# Side-chain swaps in a nanobody against a plasmid stabilization system protein

The target is a plasmid stabilization system protein from Hyphomicrobiales.

Target sequence: MTKVTLSREAIEDLVRIGDYIFPSNPVRADTFVTELESKCLQLAKMPLAFSKVPHSSAAHIRRRPHGSYLIFYEILDAELVVLRILHGAQDYESILFPDD

Starting nanobody, numbered sequentially along the chain: QVQLQESGGGLVQPGGSLRLSCAASGFTFSSAIMNWVRQAPEKGLEWVSAITGKGGLTYYKDSVKGRFTVSRDNAKNTLYLQMNSLKPEDAAQYYCAKTSGGSGGKMDYRGQGTQVTVSS

A model of the two together, with the target as the first chain:
């Protein structure tokens, strides 16, 4: 059974996303972060359902869209790790692959 | 208005177990990312564990992975940390914390803490 965990950075991403929305819509900040959590948990049932990131250094990183955000994750043995949750308009490749 | 009250600390032998509790009020607990942090006398504040609002997703510091389990009961507005296989290096004042985003580890809201002591 695949366990879903978050990296430290992914937890911080969720906090950042909620805080970004909160000044203009506090209720939506809460509901959107909850939606992202649910989408991450759903990956346990369909870990291979979403496309891999098209990058030469990212053989095993996949991405799931939700709204304007992308959930980046990988599968390691019996564990699915959510690596980052980033806005699609960000330069997320520089964040994910800083060595390149 | 945010209130956090930790309990359940105490003295335990190495290899022993403790369960910490954190009673929360003054905010919508079920939508908040909650954290356990600890501070030993000669160490800075360490981020130990975190859990998302619905309790489905967790984070653990590497040195406690497999030994500690964070959980929450949203009906009781209570956060828990089950600590098994305790080691002397786990001895610290433990705090639950509500994270304000954007600070990269800054905890804007913390309780008074509860002391965990592990006898050698």

All structures and binding effects described here are computed, not measured.

1. True or false: G53K/L57F/G104H would boost affinity over the template, the best design so far and for now the starting nanobody. False; predicted affinity goes down. In the template, binder L57 in CDR2 nestles among target V4, L6, E37, C40 and L41, binder G53 grazes target E37, and G104 in CDR3 has no steady partner. The variant cannot be placed reliably on the target. Phenylalanine may crowd the leucine's site, but no single swap can be blamed.

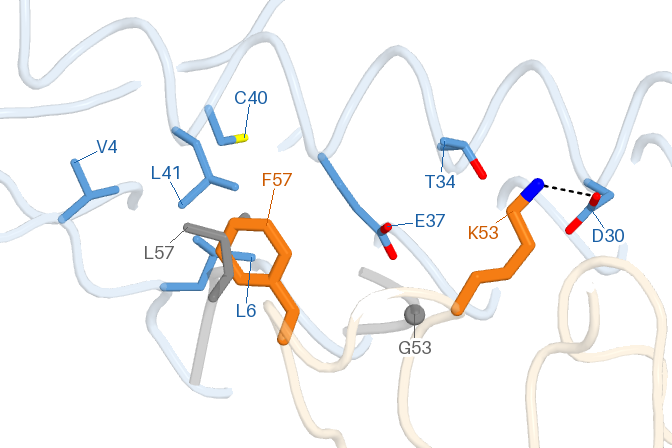
Binder swaps L57F and G53K near target L6, E37, C40 and L41, with old side chains gray, new ones orange and target residues blue. The close-ups each come from a single predicted structure, whose polar contacts are dashed; the description keeps to bonds found in a majority of the models.

2. Is binding to the target preserved in the G53L variant? No, it is predicted to be reduced. Binder G53 only brushes target E37, and with leucine there the complex has no dependable arrangement, so the contacts do not explain the loss. In this template, CDR2 may have trouble accommodating a side chain at that position.

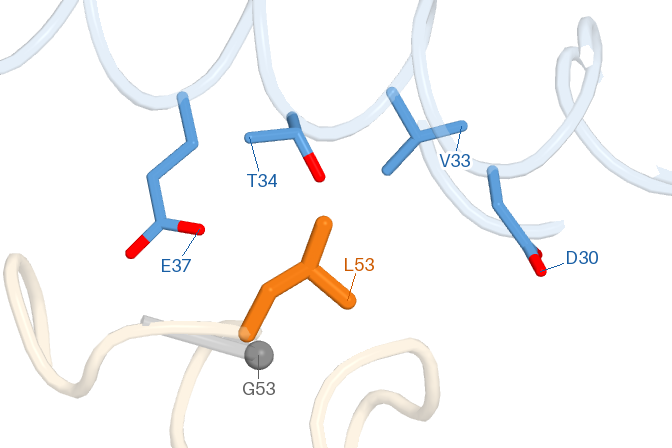
Binder swap G53L, overlaid on the template's pose, beside target D30, V33, T34 and E37.

3. Is the G53L/Y59F/S100G variant a poorer binder than the template? Yes, it is modelled as poorer. Before the swaps, binder Y59 rests against target R8, and S100 in CDR3 skims target D19; afterward the binding geometry is uncertain. G53L is already unfavorable alone, so this trial says little about removing the tyrosine and serine hydroxyls.

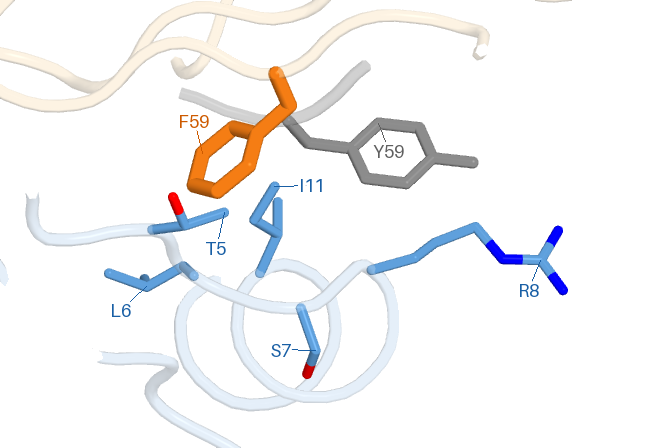
Binder swap Y59F beside target S7, R8 and I11.

4. Say we engineer L57E into the binder: gain, loss, or no real change in binding? A predicted loss. The leucine fills a largely nonpolar patch lined by target V4, L6, C40 and L41, and no clear binding mode emerges without it. Glutamate probably pays twice, by shedding water to enter the patch and by bringing negative charge close to target E37.

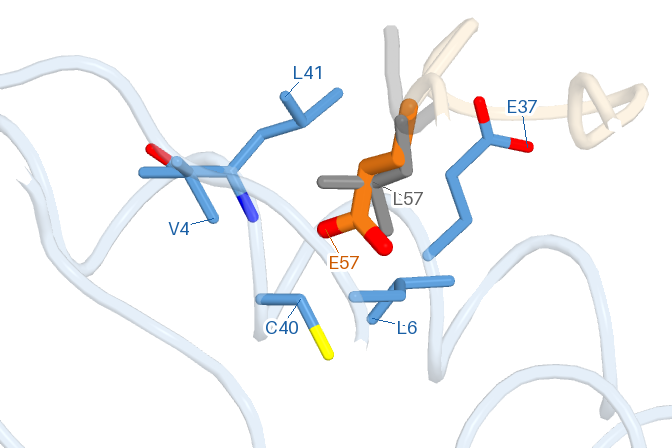
Binder swap L57E, overlaid on the template's pose, among target V4, L6, E37, C40 and L41.

5. As we decide which designs to keep, should the I33L variant bind worse than the template? Yes, it is expected to bind worse. Binder I33 in CDR1 lies against target L14, whereas the leucine variant has no trustworthy placement. The two side chains match in size and are both hydrophobic, which suggests that the position of the branch matters here.

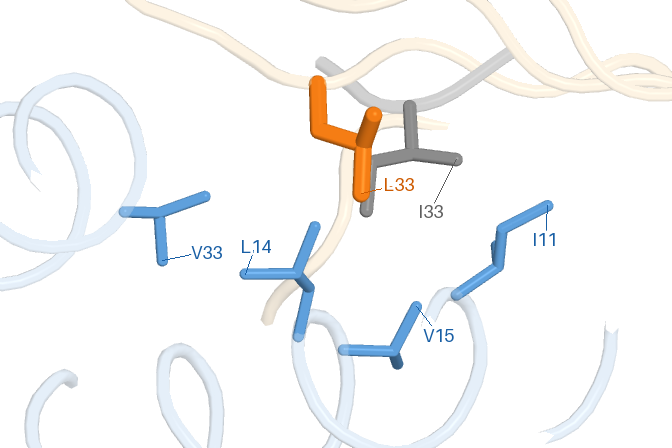
Binder swap I33L near target I11, L14, V15 and V33.

6. True or false: G55R/G56P/G102Y would raise the binder's affinity. False; computed affinity falls. Binder G55 and G56 both hydrogen-bond to target E37 through the backbone, while G102 in CDR3 hardly reaches target D19. The variant's contacts cannot be assigned. Proline lacks a backbone NH and restricts loop shape, making it a plausible culprit, though its effect is not isolated.

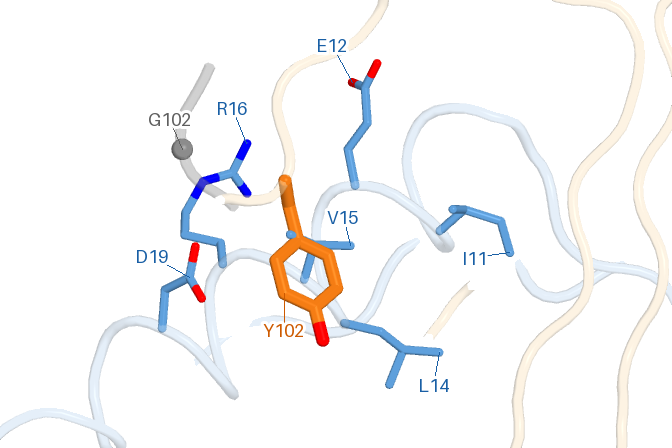
Binder swap G102Y, overlaid on the template's pose, near target V15, R16 and D19.

7. Does the G56Y/T99L/S100N variant preserve binding? No, predicted binding is reduced. The swaps alter binder G56, with its backbone bond to target E37, binder T99, which leans on target V15, and binder S100, on the fringe of target D19. No convincing complex results. The turn in CDR2 may need glycine at 56, although the CDR3 swaps could also contribute.

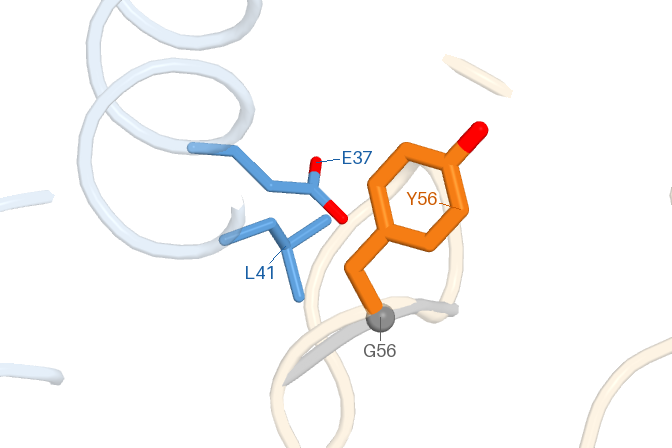
Binder swap G56Y, overlaid on the template's pose, beside target E37 and L41.

8. Is the T58R variant a poorer binder than the template? Yes, a poorer one by prediction. Binder T58 in CDR2 makes only glancing contact with target T5 and L6, and the arginine variant's position on the target is unresolved. These contacts offer no clear reason why a long, charged side chain is disfavored.

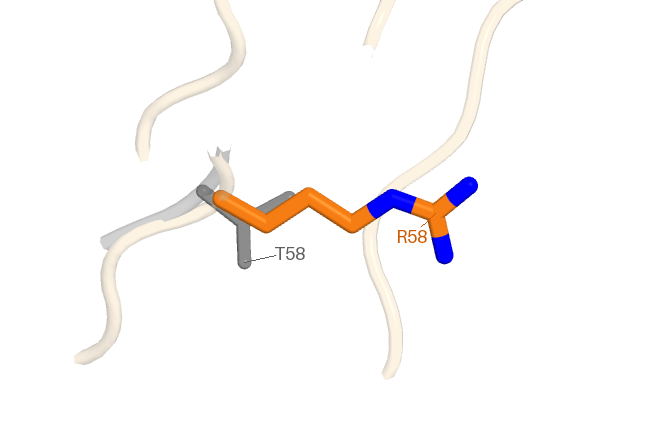
Binder swap T58R, overlaid on the template's pose, with no target residue close enough to draw.

9. Say we build K54Y/G55H/T99W into the binder: gain, loss, or no real change? A computed loss, so the starting design remains the template. Binder K54 lies along target T34 and E37 and hydrogen-bonds to target S38. Its backbone, like that of G55, bonds to target E37, while binder T99 meets target V15. With the rings installed, no reliable fit appears, perhaps because one or more is too bulky.

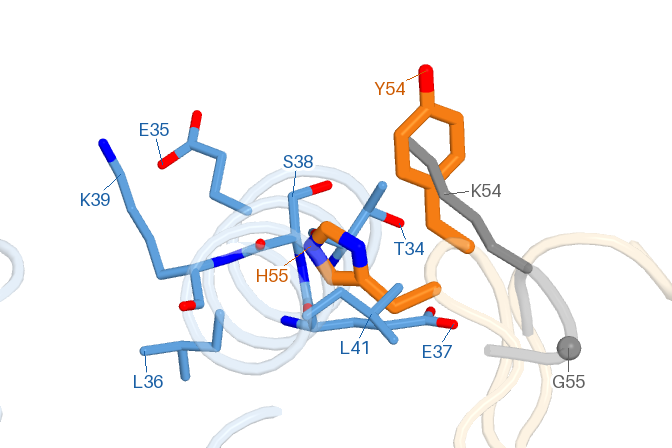
Binder swaps K54Y and G55H, overlaid on the template's pose, near target T34, E37, S38 and L41.

10. In choosing what to keep, should we expect the G101Y variant to bind worse than the template? No, it is predicted to bind far better, and it becomes the template. Binder G101 in CDR3 scarcely meets target D19, but tyrosine spreads across target V15, G18, D19, F22 and A29. The small target residues G18 and A29 probably leave room for a ring to bury nonpolar surface beside V15 and F22.

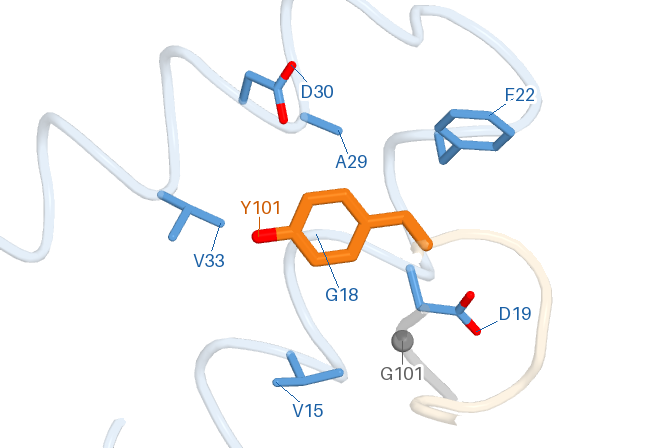
Binder swap G101Y, with the old binder overlaid on the new pose, near target V15, G18, D19, F22 and A29.

11. True or false: G56D would boost affinity for the target. False; modelled affinity drops. Aspartate touches target L41, but the glycine's backbone hydrogen bond to target E37 disappears, and binder K54 loses its packing against target T34. The loop likely needs glycine's flexibility to present its backbone, and a negative charge near target E37 may add to the cost.

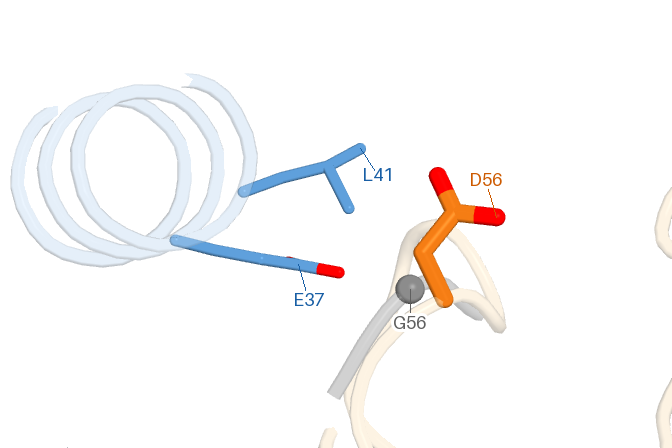
Binder swap G56D beside target E37 and L41.

12. Is binding preserved in the G53L/G55V/T58V variant? It is predicted to be preserved and improved, and all three swaps enter the template. Binder position 53 trades the backbone bond it now makes to target E37 for packing against target V33 and E37. Binder V55 keeps its backbone bond and adds packing against target E37, S38 and L41, while position 58 pairs backbone to backbone with target L6 both before and after. Elsewhere, binder Y101 reaches target V33, and binder K54 gains a salt bridge to target D30 but gives up target T34 and its backbone bond to E37. Binder S31 stops packing against target D30. No swap can take sole credit here, and since G53L alone hurts the starting design, its effect seems to depend on context.

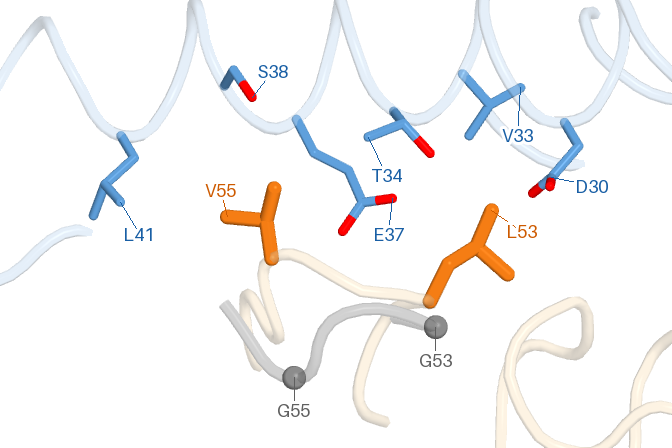
Binder swaps G55V and G53L, with the old binder overlaid on the new pose, near target V33, E37, S38 and L41.

13. Is the V58M/Y59K/Y101V variant a poorer binder than the template? Yes, it is predicted to be far poorer. In the template, binder V58 bonds to the backbone of target L6, binder Y59 covers target S7, R8 and I11, and binder Y101 covers target G18, F22, A29 and V33. The variant finds no well-defined position. Valine may be too short to replace the ring, and lysine may repel target R8, but these effects cannot be separated.

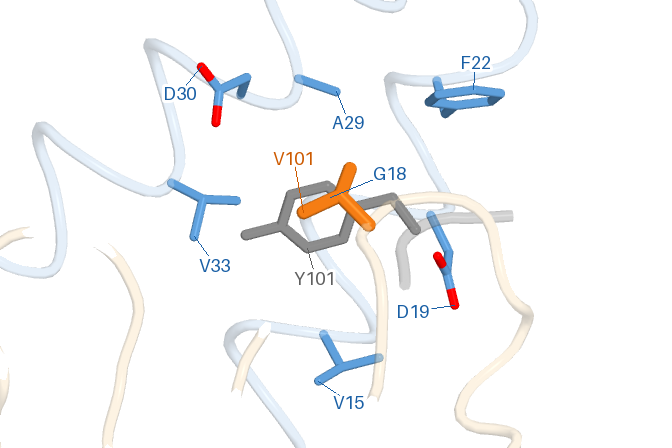
Binder swap Y101V near target G18, F22, A29 and V33.

14. Say we put V55G into the binder: gain, loss, or no real change? A modelled loss. Glycine retains the backbone bond to target E37 but forfeits the valine's packing against target E37, S38 and L41. Binder K54 returns to target T34 and E37, abandoning its salt bridge with target D30. This reversal shows that valine contributes in this template, perhaps both by covering target surface and by positioning its neighbor.

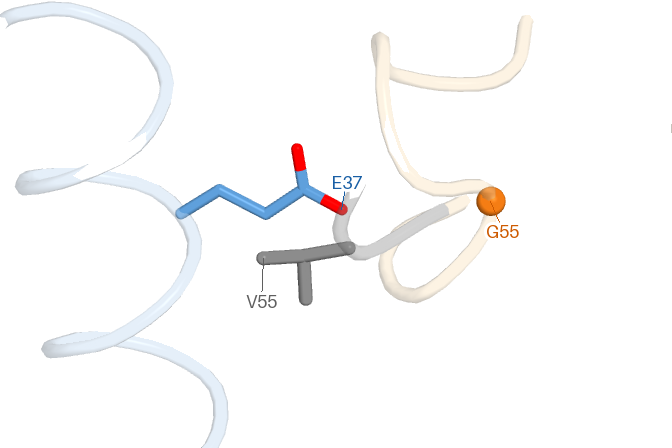
Binder swap V55G, with the old binder overlaid on the new pose, beside target E37.

15. As we weigh which designs to keep, should the L57V variant bind worse than the template? Yes, far worse according to the prediction. Valine still meets target L6, E37 and L41 but no longer reaches target C40. Binder Y101 also loses target A29, although binder L53 gains a backbone bond to target E37. Being hydrophobic is apparently not enough at 57; the site seems to need leucine's length and shape.

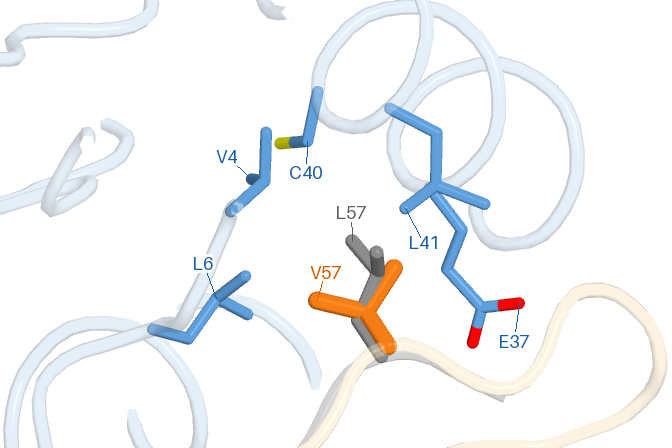
Binder swap L57V among target L6, E37, C40 and L41.

16. True or false: Y101F would increase the binder's affinity. True; predicted affinity goes up, and the swap joins the template. Phenylalanine keeps the ring's contacts with target G18, F22, A29 and V33 and picks up target V15. Binder L53 adds packing against target D30 and a backbone bond to target E37, and binder K54 regains target T34. This mostly nonpolar patch probably suits a ring with no hydroxyl to strip of water.

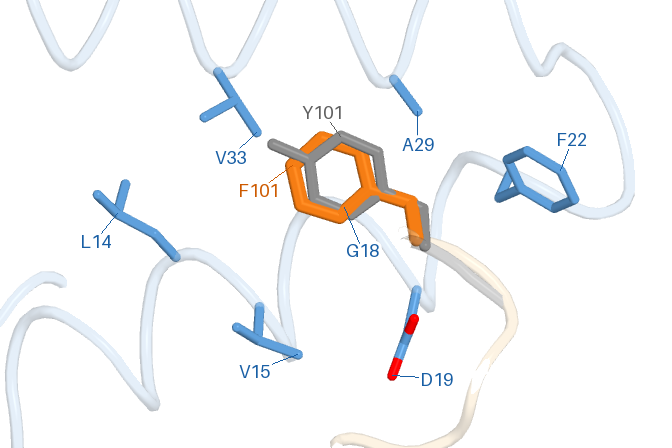
Binder swap Y101F among target V15, G18, F22, A29 and V33.

17. Is binding preserved in the A50Y/T52K/L57R variant? No, it is predicted to be greatly reduced. In the template's CDR2, A50 sits against target I11, T52 touches and hydrogen-bonds to target E37, and L57 occupies the patch around target L6, C40 and L41. The variant yields no credible arrangement. Crowding at 50, a lost hydrogen bond at 52 and buried charge at 57 are all possible causes.

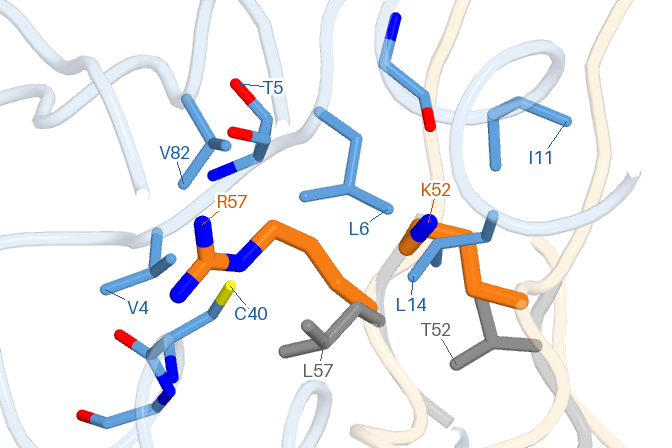
Binder swaps L57R and T52K, overlaid on the template's pose, near target L6, I11, L14, C40 and L41.

The best design overall carries G53L/G55V/T58V/G101F. It has a confidently modelled interface and is predicted to bind far better than the starting nanobody.

Final sequence: QVQLQESGGGLVQPGGSLRLSCAASGFTFSSAIMNWVRQAPEKGLEWVSAITLKVGLVYYKDSVKGRFTVSRDNAKNTLYLQMNSLKPEDAAQYYCAKTSFGSGGKMDYRGQGTQVTVSS

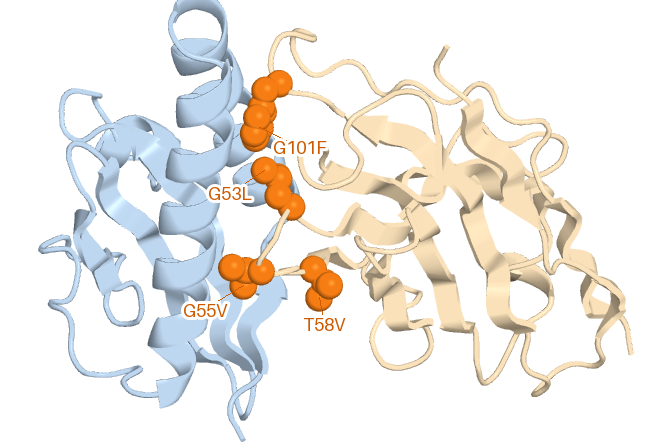
The whole final complex, with the target pale blue, the binder pale orange and side chains that differ from the start as orange spheres.

The predictions favor a binder that fills two largely nonpolar patches on this target. Binder position 101 needs an aromatic ring, with phenylalanine preferred to tyrosine, against target V15, G18, F22, A29 and V33. Position 57 does best with leucine against target L6, C40 and L41. Around target E37, the favored CDR2 supplies hydrogen bonds from T52 and the backbone of residues 53 to 56, with valine at 55 for packing and glycine kept at 56. Binder L53 and V58 fit this setting, though neither is shown to help alone.

In the final model, binder W47, A50 and Y59 add packing around target I11, and binder T99 meets target V15. Binder K54 and K65 form salt bridges with target D30 and E79, respectively, and the CDR3 glycines make backbone bonds to target D19. The individual worth of these supporting contacts is untested.

The predictions argue against a shorter or charged side chain at binder position 57, replacing G56, leucine at 33 and arginine at 58. They favor adding well-fitted nonpolar surface while leaving the loop's backbone free to bond with target E37.